Q: The target is Peroxisomal protein 2 from Schizosaccharomyces pombe: MTHNTMLQRFNGLLEPTHLYIVSVVAYSACNRPDKISGIAKEAMEHVGPSIYPKLREALVKSSPLVGFPRTINSLREMTTNIPPPFPDEFARAADADIDTGKRGKIYFEKTYGKVTQRVLRSMQSSSLDLANIALDYAYGKVLSFNEVVSPLETSLMIIAALVPQDVNPQLRGHLKGALNHGATKEQVMSARNIALEISKECGIQFKGDIETL

The starting antibody Fv, numbered sequentially along its heavy (HC) and light (LC) chains, is: VH: EVQLVQSGAEVKKPGSSVKVSCKASGGTFSSYAISWVRQAPGQGLEWMGVIIPIFGTANYAQKFQGRVTITADESTSTAYMELSSLRSEDTAVYYCARDLWFGEDAFDIWGQGTLVTVSS VL: NFMLTQPHSVSESPGKTVTISCTRSSGSIADNYVQWYQQRPGSAPTTVIYEDNQRPSGVPDRFSGSIDSSSNSASLTISGLKTEDEADYYCQSYDSSNHEWVFGGGTKLTVL

The two are predicted to dock like this:
């Protein structure tokens, strides 16, 4: 088991790029930054060096879901143990010239479809500030930037981040939202199942069954 | 398999209150909302309100605002609906239903119903 | 603040097709998902259609749902009608403006 690659372990469930995105984010969400460099090395061997900036961006995008402390530790493990094959840069530099709040709102609406207003109202009933932060920051500045990690890949990343946290209401929305962003049912269920197996390996205790499509 | 099991039938005097329970067997409320719907004899379905445990809030239909209180006890997986200042027109079967609230629209599981009869 | 209007009753013979309408009084029917519930006498309702046209597991494919924006209505269609389909049928949608679930008035289906 310890000698099996992620490709061998999860044979045929996702294409390699999606598998590696889901895997690094799931381990990050489980607070296992020690697992990330091994996965990133495997990813570069099987996909090539172009996957490195995708994995870095997937971890960055996970930060509103996973939290900054775990994300910082995960990125440090990757950059400390693997020389970056390309110079780092401000991926979102061009965002200074656009309305990221509007981009985020459009992304949120695509995620939730006809239930958008009910979901937004439910968040607002708990905190107006949190609802605005979710739209402006999480969706606007982070999740709706799709030049490096696509909307489909972002949705699989979100599933991987949420499964370890045992948050079925939010997970249910994003399982269906992934379909709205172009994932197949098979891709969604594979991402969920991979993240669940990683969570169990990491000792995550769940109150009940984890949501499915 | 999740089931919603409600408390038994009640006979009440006008002006009193009733509290109906709805226990989820094999599940919890943390992932779902619970809606309450009533049906007077020979009449249609009427939505009363919902408890959304993740937000800790209840929302009520305007018609029942001020008379209904919907609560949940996550530790026992039980929702409660209390209707006060009962009148004869409150005689109805009261249903709880699992409301999927996030991600899709469905009342996918219904309790068996609780008959509340209000008579002097 | 909208109403969902259904015919009081419909009837049709076994093997035939029946359509039950659900007309929204204000705002667009297409803005919110429509659900359909079946209620047999003495029983709790059960879901036969959710999110406009989706069937829960165990509901026969002779049950279908549709939306018609031009008439501002939803429809439940039951083909190959069987005597066990005799029941009351309710449509339901969400009122985003008033934050309430709205049920239609119900339709009694008689299978002759």
């Amino acid at each position: 088991m310890t000698h099996n690659t992620m490709l061998q372990r999860f044979n045929g469930l996702l294409e390699p790029t999606h598998l590696y995105i889901v895997s690094v984010v799931a381990y990050s969400a489980c607070n296992r930054p020690d697992k990330i460099s091994g996965i990133a090395k495997e990813a570069m061997e099987h996909v090539g060096p172009s996957i490195y900036p995708k994995l870095r961006e997937a971890l960055v995008k996970s930060s509103p879901l996973v939290g900054f402390p775990r994300t910082i530790n995960s990125l440090r493990e990757m950059t400390t143990n693997i020389p970056p094959p390309f110079p780092d840069e401000f991926a979102r530099a061009a965002d200074a010239d656009i309305d990221t709040g509007k981009r985020g709102k459009i992304y949120f609406e695509k995620t939730y479809g006809k239930v958008t207003q009910r979901v937004l109202r439910s968040m607002q009933s708990s905190s107006l500030d949190l609802a605005n932060i979710a739209l402006d920051y999480a969706y606007g500045k982070v999740l709706s930037f799709n030049e490096v990690v696509s909307p489909l890949e972002t949705s699989l990343m979100i599933i991987a981040a949420l499964v370890p946290q045992d948050v079925n209401p939010q997970l249910r929305g994003h399982l269906k939202g992934a379909l709205n962003h172009g994932a197949t049912k098979e891709q969604v269920m594979s991402a969920r199942n991979i993240a669940l197996e990683i969570s169990k390996e990491c000792g995550i205790q769940f109150k009940g069954d984890i949501e499915t499509l | 398999e999740v089931q919603l099991v409600q408390s038994g039938a009640e006979v009440k005097k006008p002006g009193s209150s009733v509290k109906v329970s709805c226990k989820a067997s094999g599940g919890t409320f943390s992932s779902y909302a619970i809606s309450w719907v009533r049906q007077a004899p020979g009449q249609g379905l009427e939505w009363m309100g919902v408890i959304i445990p993740i937000f800790g809030t209840a929302n009520y239909a305007q018609k029942f605002q001020g008379r209904v209180t919907i609560t949940a006890d996550e530790s026992t997986s039980t929702a409660y609906m209390e209707l006060s200042s009962l009148r004869s027109e409150d005689t109805a079967v009261y249903y709880c239903a699992r409301d999927l609230w996030f991600g899709e629209d469905a009342f996918d599981i219904w309790g068996q119903g609780t008959l509340v009869t209000v008579s002097s | 603040n909208f109403m969902l209007t259904q015919p009081h009753s419909v009837s049709e013979s076994p093997g035939k097709t029946v359509t039950i309408s659900c007309t929204r009084s204000s705002g667009s029917i297409a803005d919110n998902y429509v659900q359909w519930y079946q209620q047999r006498p003495g029983s709790a309702p059960t879901t036969v259609i959710y999110e406009d046209n989706q069937r829960p597991s165990g509901v026969p494919d002779r049950f279908s749902g549709s939306i018609d924006s031009s008439s501002n209505s939803a429809s439940l269609t039951i083909s190959g009608l069987k005597t066990e389909d005799e029941a009351d049928y309710y449509c339901q949608s969400y009122d985003s403006s008033n934050h309430e679930w709205v049920f239609g008035g119900g339709t009694k289906l008689t299978v002759l």

A: Every structure and binding outcome here comes from computation, not experiment.

Q: What does HC Y32H with LC E51D do?

A: HC Tyr32 grazes target Arg172, and LC Glu51 forms a salt bridge with target Lys176. The step is predicted to be deleterious and is dropped. HC His32 hydrogen-bonds to the arginine, but LC Asp51 loses the bridge, probably because it is shorter.

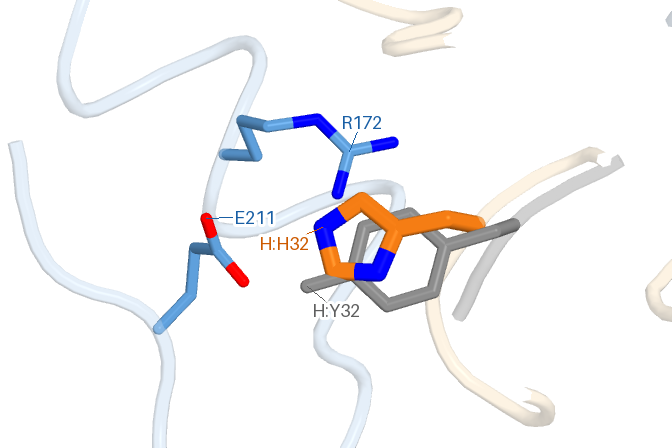
HC Y32H near target Arg172 and Glu211, with the old side chain gray, the new orange and target residues blue. These views use one predicted model apiece and draw its polar contacts as dashes; the text follows the consensus of the predictions, so the two can differ.

Q: And HC A106Y/I109Y?

A: Neither original residue steadily touches the target. The modelled interface improves, making this the working design. The tyrosines make no lasting contact either, but HC Asp99 gains a salt bridge to target Arg118, so they may act by reshaping CDR-H3.

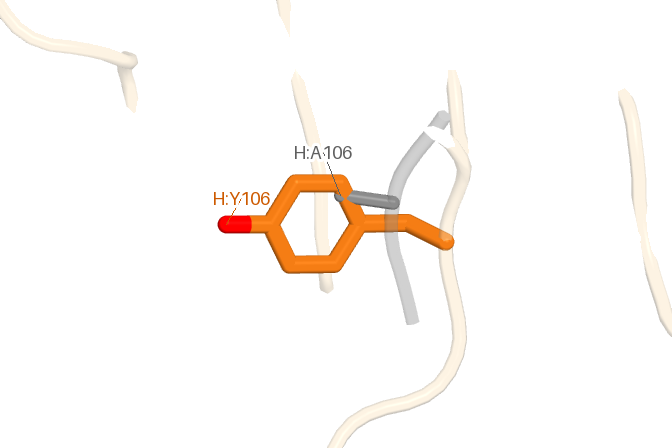
HC A106Y, with no target residue close enough to draw.

Q: What about HC T57Y with LC E51Y?

A: HC Thr57 brushes target Ser125, while LC Glu51 pairs with target Lys176. The step is predicted to be severely damaging and is discarded. No reliable binding arrangement emerges, so contacts cannot explain it, though losing the charge pair may contribute.

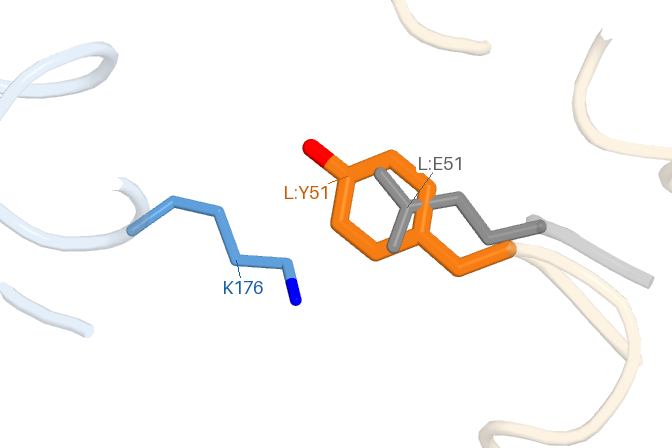
LC E51Y near target Lys176.

Q: How does HC S31D/V50Y fare?

A: HC Ser31 hydrogen-bonds with target Asn168 and Arg172; HC Val50 has no steady partner. The pair is predicted to be slightly beneficial and is kept. HC Asp31 retains the bond to target Asn168 and packs against it and Pro169, while HC Tyr50 grazes target Arg118. Either substitution could be responsible.

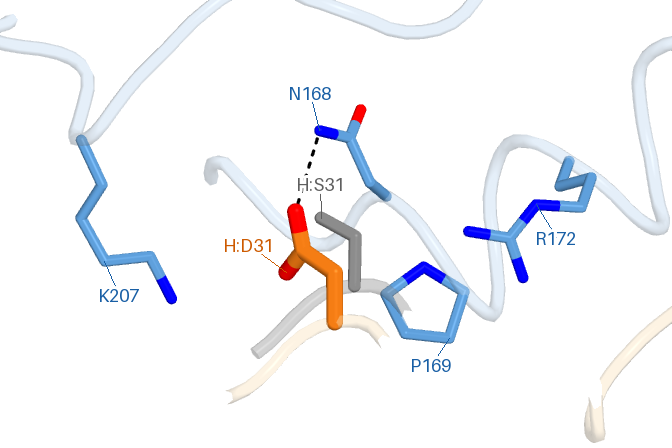
HC S31D near target Asn168, Pro169 and Arg172.

Q: And HC Y50V/E104Y?

A: HC Tyr50 only skims target Arg118, and HC Glu104 rests against target Arg172. The modelled interface improves, and both substitutions are carried forward. The restored valine makes no steady contact, while HC Tyr104 lies against target Arg172 and Lys176. Its ring plausibly suits their long aliphatic stems.

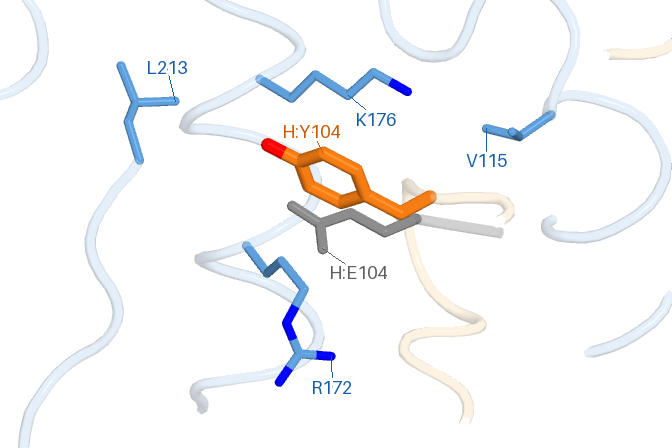
HC E104Y near target Arg172 and Lys176.

Q: What comes of HC T28S/W101Y/F102W?

A: HC Thr28 brushes target Lys207 and Gly208, HC Trp101 meets target Ser122 and Pro169, and HC Phe102 sits among target Tyr112, Val119, Pro169 and Gln170. The step is predicted to be neutral and is not kept. HC Trp102 hydrogen-bonds to target Tyr112 and also reaches Ser122 and Met123, but HC Ser28 and Tyr101 shed contacts, perhaps cancelling that gain.

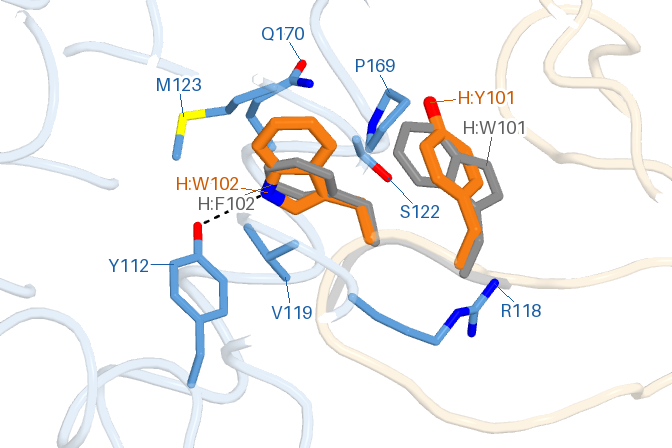
HC W101Y/F102W near target Tyr112, Val119 and Pro169.

Q: And HC W101Y alone?

A: Replacing the tryptophan that lies on target Ser122 and Pro169 is predicted to be tolerated, without gain, so the working design stands. Tyrosine keeps the proline contact, and HC Phe102 takes over the serine, which may compensate.

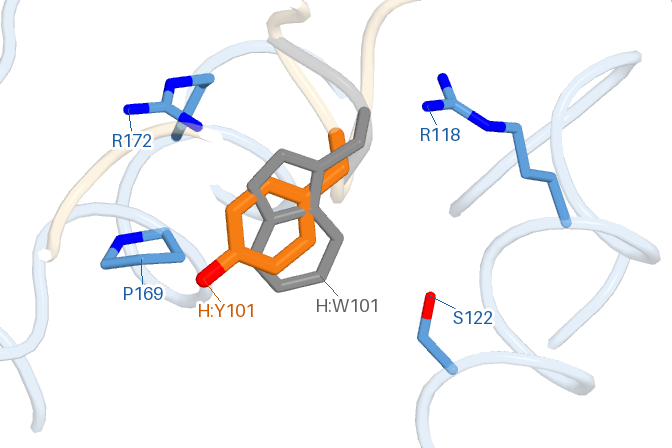
HC W101Y near target Ser122, Pro169 and Arg172.

Q: What about HC T28R/D99E/L100P?

A: HC Thr28 grazes target Lys207, HC Asp99 pairs with target Arg118, and HC Leu100 has a backbone hydrogen bond with target Arg172. The step is predicted to be neutral and is set aside. HC Arg28 gains a salt bridge to target Asp166, and HC Glu99 preserves the existing one. Proline loses the backbone bond, possibly offsetting the gain.

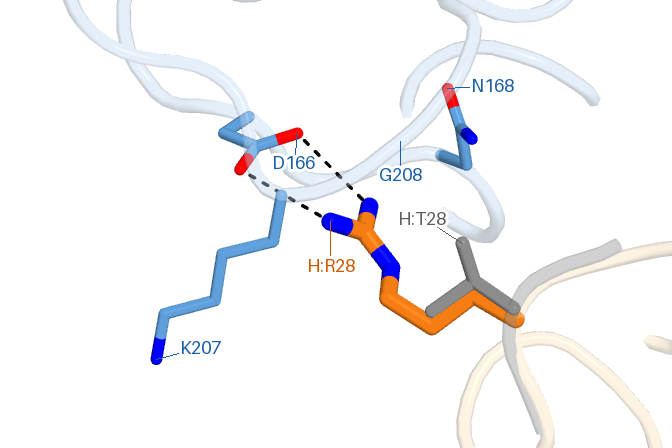
HC T28R near target Asp166 and Lys207.

Q: And HC T28R/G103S?

A: HC Thr28 skims target Lys207, and HC Gly103 makes a backbone hydrogen bond with target Lys176. The modelled interface deteriorates, so neither is kept. Arginine again reaches target Asp166, and serine adds contacts with target Arg172 and Gly173, but HC Asp99 loses target Arg118. A side chain replacing glycine may shift the loop.

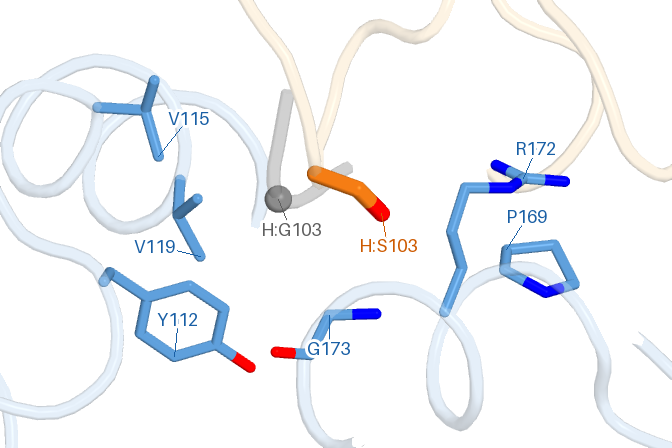
HC G103S near target Arg172 and Gly173.

Q: How does HC F102W/D105E do?

A: HC Phe102 nestles by target Tyr112, Val119 and Pro169; HC Asp105 touches target Val115 and pairs with Arg118. The step is predicted to be deleterious and is dropped. Tryptophan bonds to target Tyr112 again, but HC Glu105 loses the salt bridge, suggesting that the longer acid fits poorly.

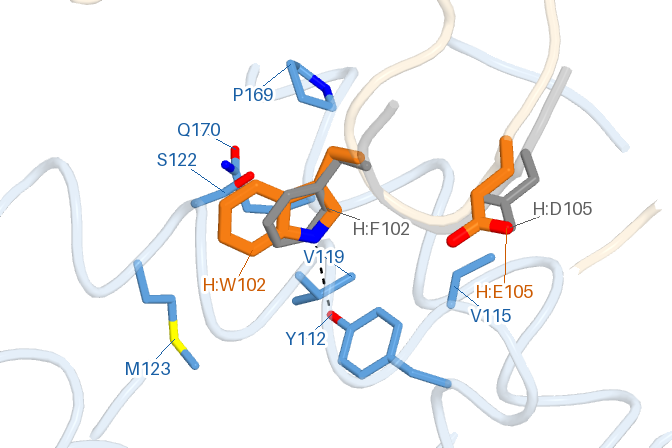
HC F102W/D105E near target Tyr112, Val115 and Val119.

Q: What of HC F55G/W101Y/F102W?

A: HC Phe55, in CDR-H2, leans on target Ser122 and Ser126, while HC Trp101 and Phe102 share target Pro169. The step is predicted to be advantageous and gives the new working design. Glycine makes no steady contact, tyrosine keeps the proline, and tryptophan bonds to target Tyr112 while covering Ser122 and Met123. HC Tyr32 also gains a hydrogen bond to target Glu211. The same aromatic pair is neutral alongside HC T28S, so context seems to matter; removing HC Phe55 may give it room.

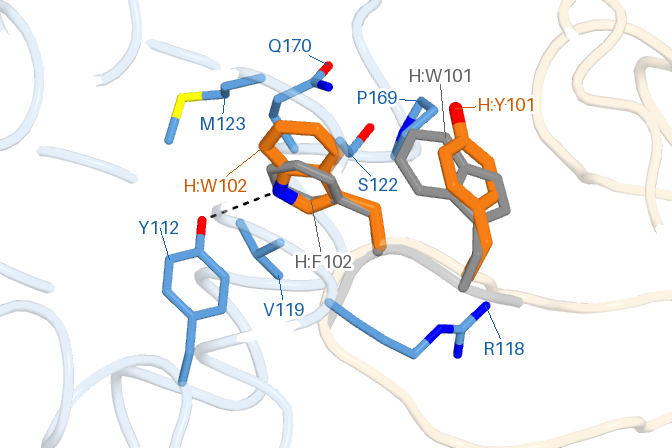
HC W101Y/F102W near target Tyr112, Ser122, Met123 and Pro169.

Q: And HC T28R/G55S?

A: HC Thr28 now rests on target Lys207, and HC Gly55 has no steady partner. The modelled interface deteriorates slightly, so the working design stays. Serine adds no contact. Arginine pairs with target Asp166, but HC Asp31 loses target Pro169 and HC Tyr32 loses target Glu211, hinting that CDR-H1 moves.

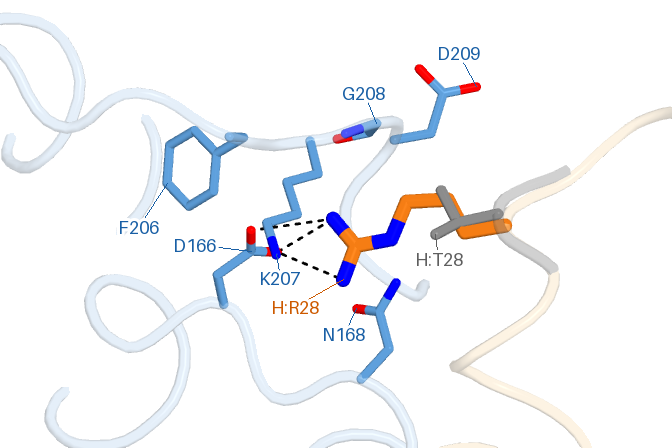
HC T28R near target Asp166, Lys207 and Gly208.

Q: What about HC T28R/G55F/T57A?

A: Of these, only HC Thr28 has a steady contact, with target Lys207. The step is predicted to be slightly damaging and is not adopted. HC Phe55 and Ala57 merely brush target serines, and the bridge to target Asp166 comes with the same CDR-H1 losses, the likely cost.

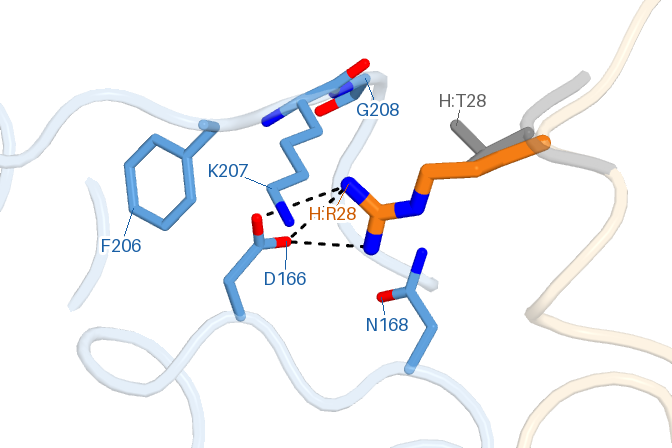
HC T28R beside target Asp166, Phe206 and Lys207.

Q: And HC T28R/G55F with LC Y33W?

A: HC Thr28 touches target Lys207, HC Gly55 is unengaged, and LC Tyr33 spans target Lys114 and Val115. The modelled interface deteriorates, and the step is dropped. HC Arg28 reaches target Asp166 and HC Phe55 regains its serines, but the CDR-H1 losses recur. LC Trp33 also loses target Val115, perhaps because of its bulk.

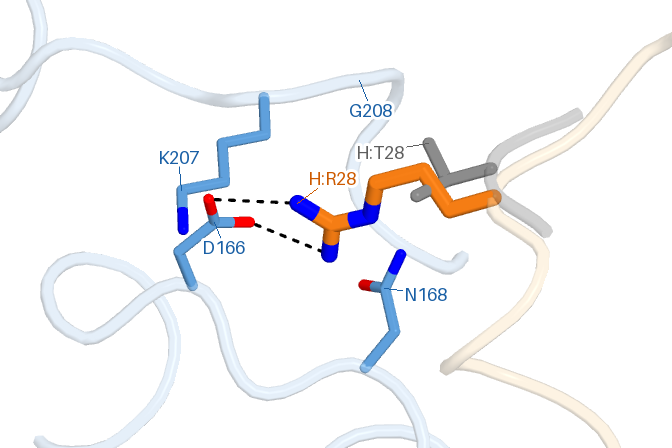
HC T28R near target Asp166, Asn168 and Lys207.

Q: What does HC Y101Q do?

A: HC Tyr101 packs against target Pro169. The substitution is predicted to be deleterious and is rejected. Glutamine leaves the proline and only skims target Arg118, Ser122 and Arg172. Tryptophan and tyrosine both serve here, so an aromatic face probably matters.

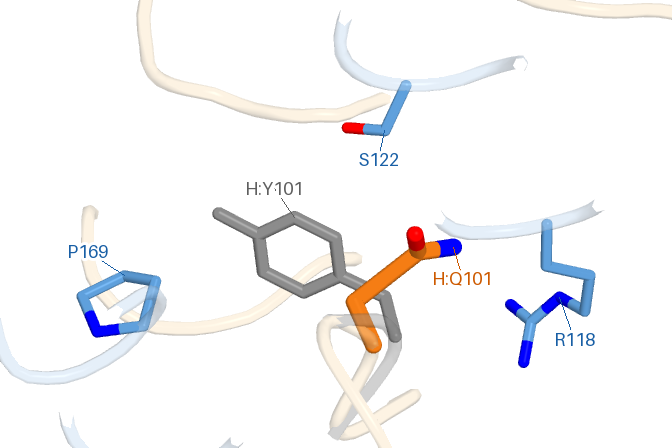
HC Y101Q near target Arg118, Ser122 and Pro169.

Q: And HC T28R/G55F by itself?

A: HC Thr28 lies on target Lys207, while HC Gly55 holds nothing. The modelled interface deteriorates slightly, leaving the working design unchanged. Phenylalanine grazes target Ser122, Ser125 and Ser126, and arginine's bridge to target Asp166 again seems not to repay the lost CDR-H1 contacts.

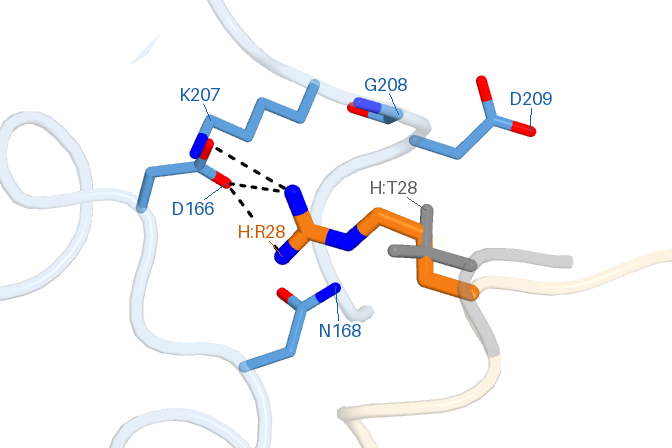
HC T28R near target Asp166, Lys207 and Asp209.

Q: Which design comes out best?

A: The one carrying HC S31D/F55G/W101Y/F102W/E104Y/A106Y/I109Y, with LC unchanged. Its predicted interface is confident and far better than the starting one: VH: EVQLVQSGAEVKKPGSSVKVSCKASGGTFSDYAISWVRQAPGQGLEWMGVIIPIGGTANYAQKFQGRVTITADESTSTAYMELSSLRSEDTAVYYCARDLYWGYDYFDYWGQGTLVTVSS VL: NFMLTQPHSVSESPGKTVTISCTRSSGSIADNYVQWYQQRPGSAPTTVIYEDNQRPSGVPDRFSGSIDSSSNSASLTISGLKTEDEADYYCQSYDSSNHEWVFGGGTKLTVL

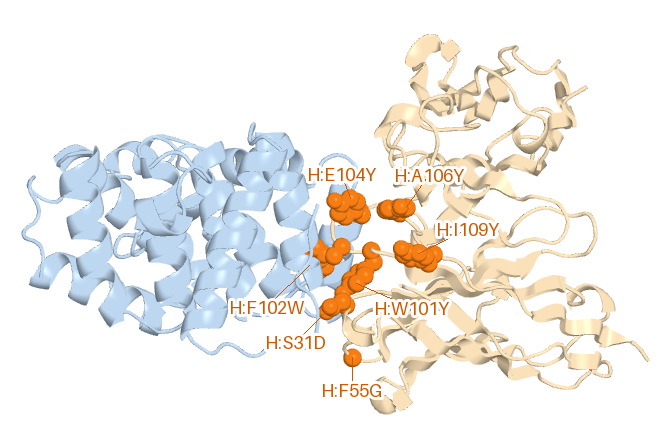
The final complex, with the target pale blue, the binder pale orange and changed side chains as orange spheres.

Q: What does this target want from a binder?

A: The predictions favor an aromatic CDR-H3: a ring at HC 101 against target Pro169, a large aromatic at HC 102 among target Tyr112, Val119 and Met123, and tyrosine at HC 104 along target Arg172 and Lys176. Tyrosines at HC 106 and 109, tried only together, seem to help indirectly.

Around that core, they favor acids matched to the target's basic residues: HC Asp99 and Asp105 for target Arg118, LC Glu51 for target Lys176, and LC Asp52 for target Lys114. HC Asp31 and Tyr32 supply hydrogen bonds to target Asn168 and Glu211.

They disfavor losing the ring at HC 101. Less certainly, since these substitutions come in combinations, they disfavor replacing LC Glu51, lengthening HC Asp105, or enlarging HC Gly103 or LC Tyr33. An extra salt bridge is not enough by itself: HC Arg28 always reaches target Asp166, yet no step containing it improves the modelled interface.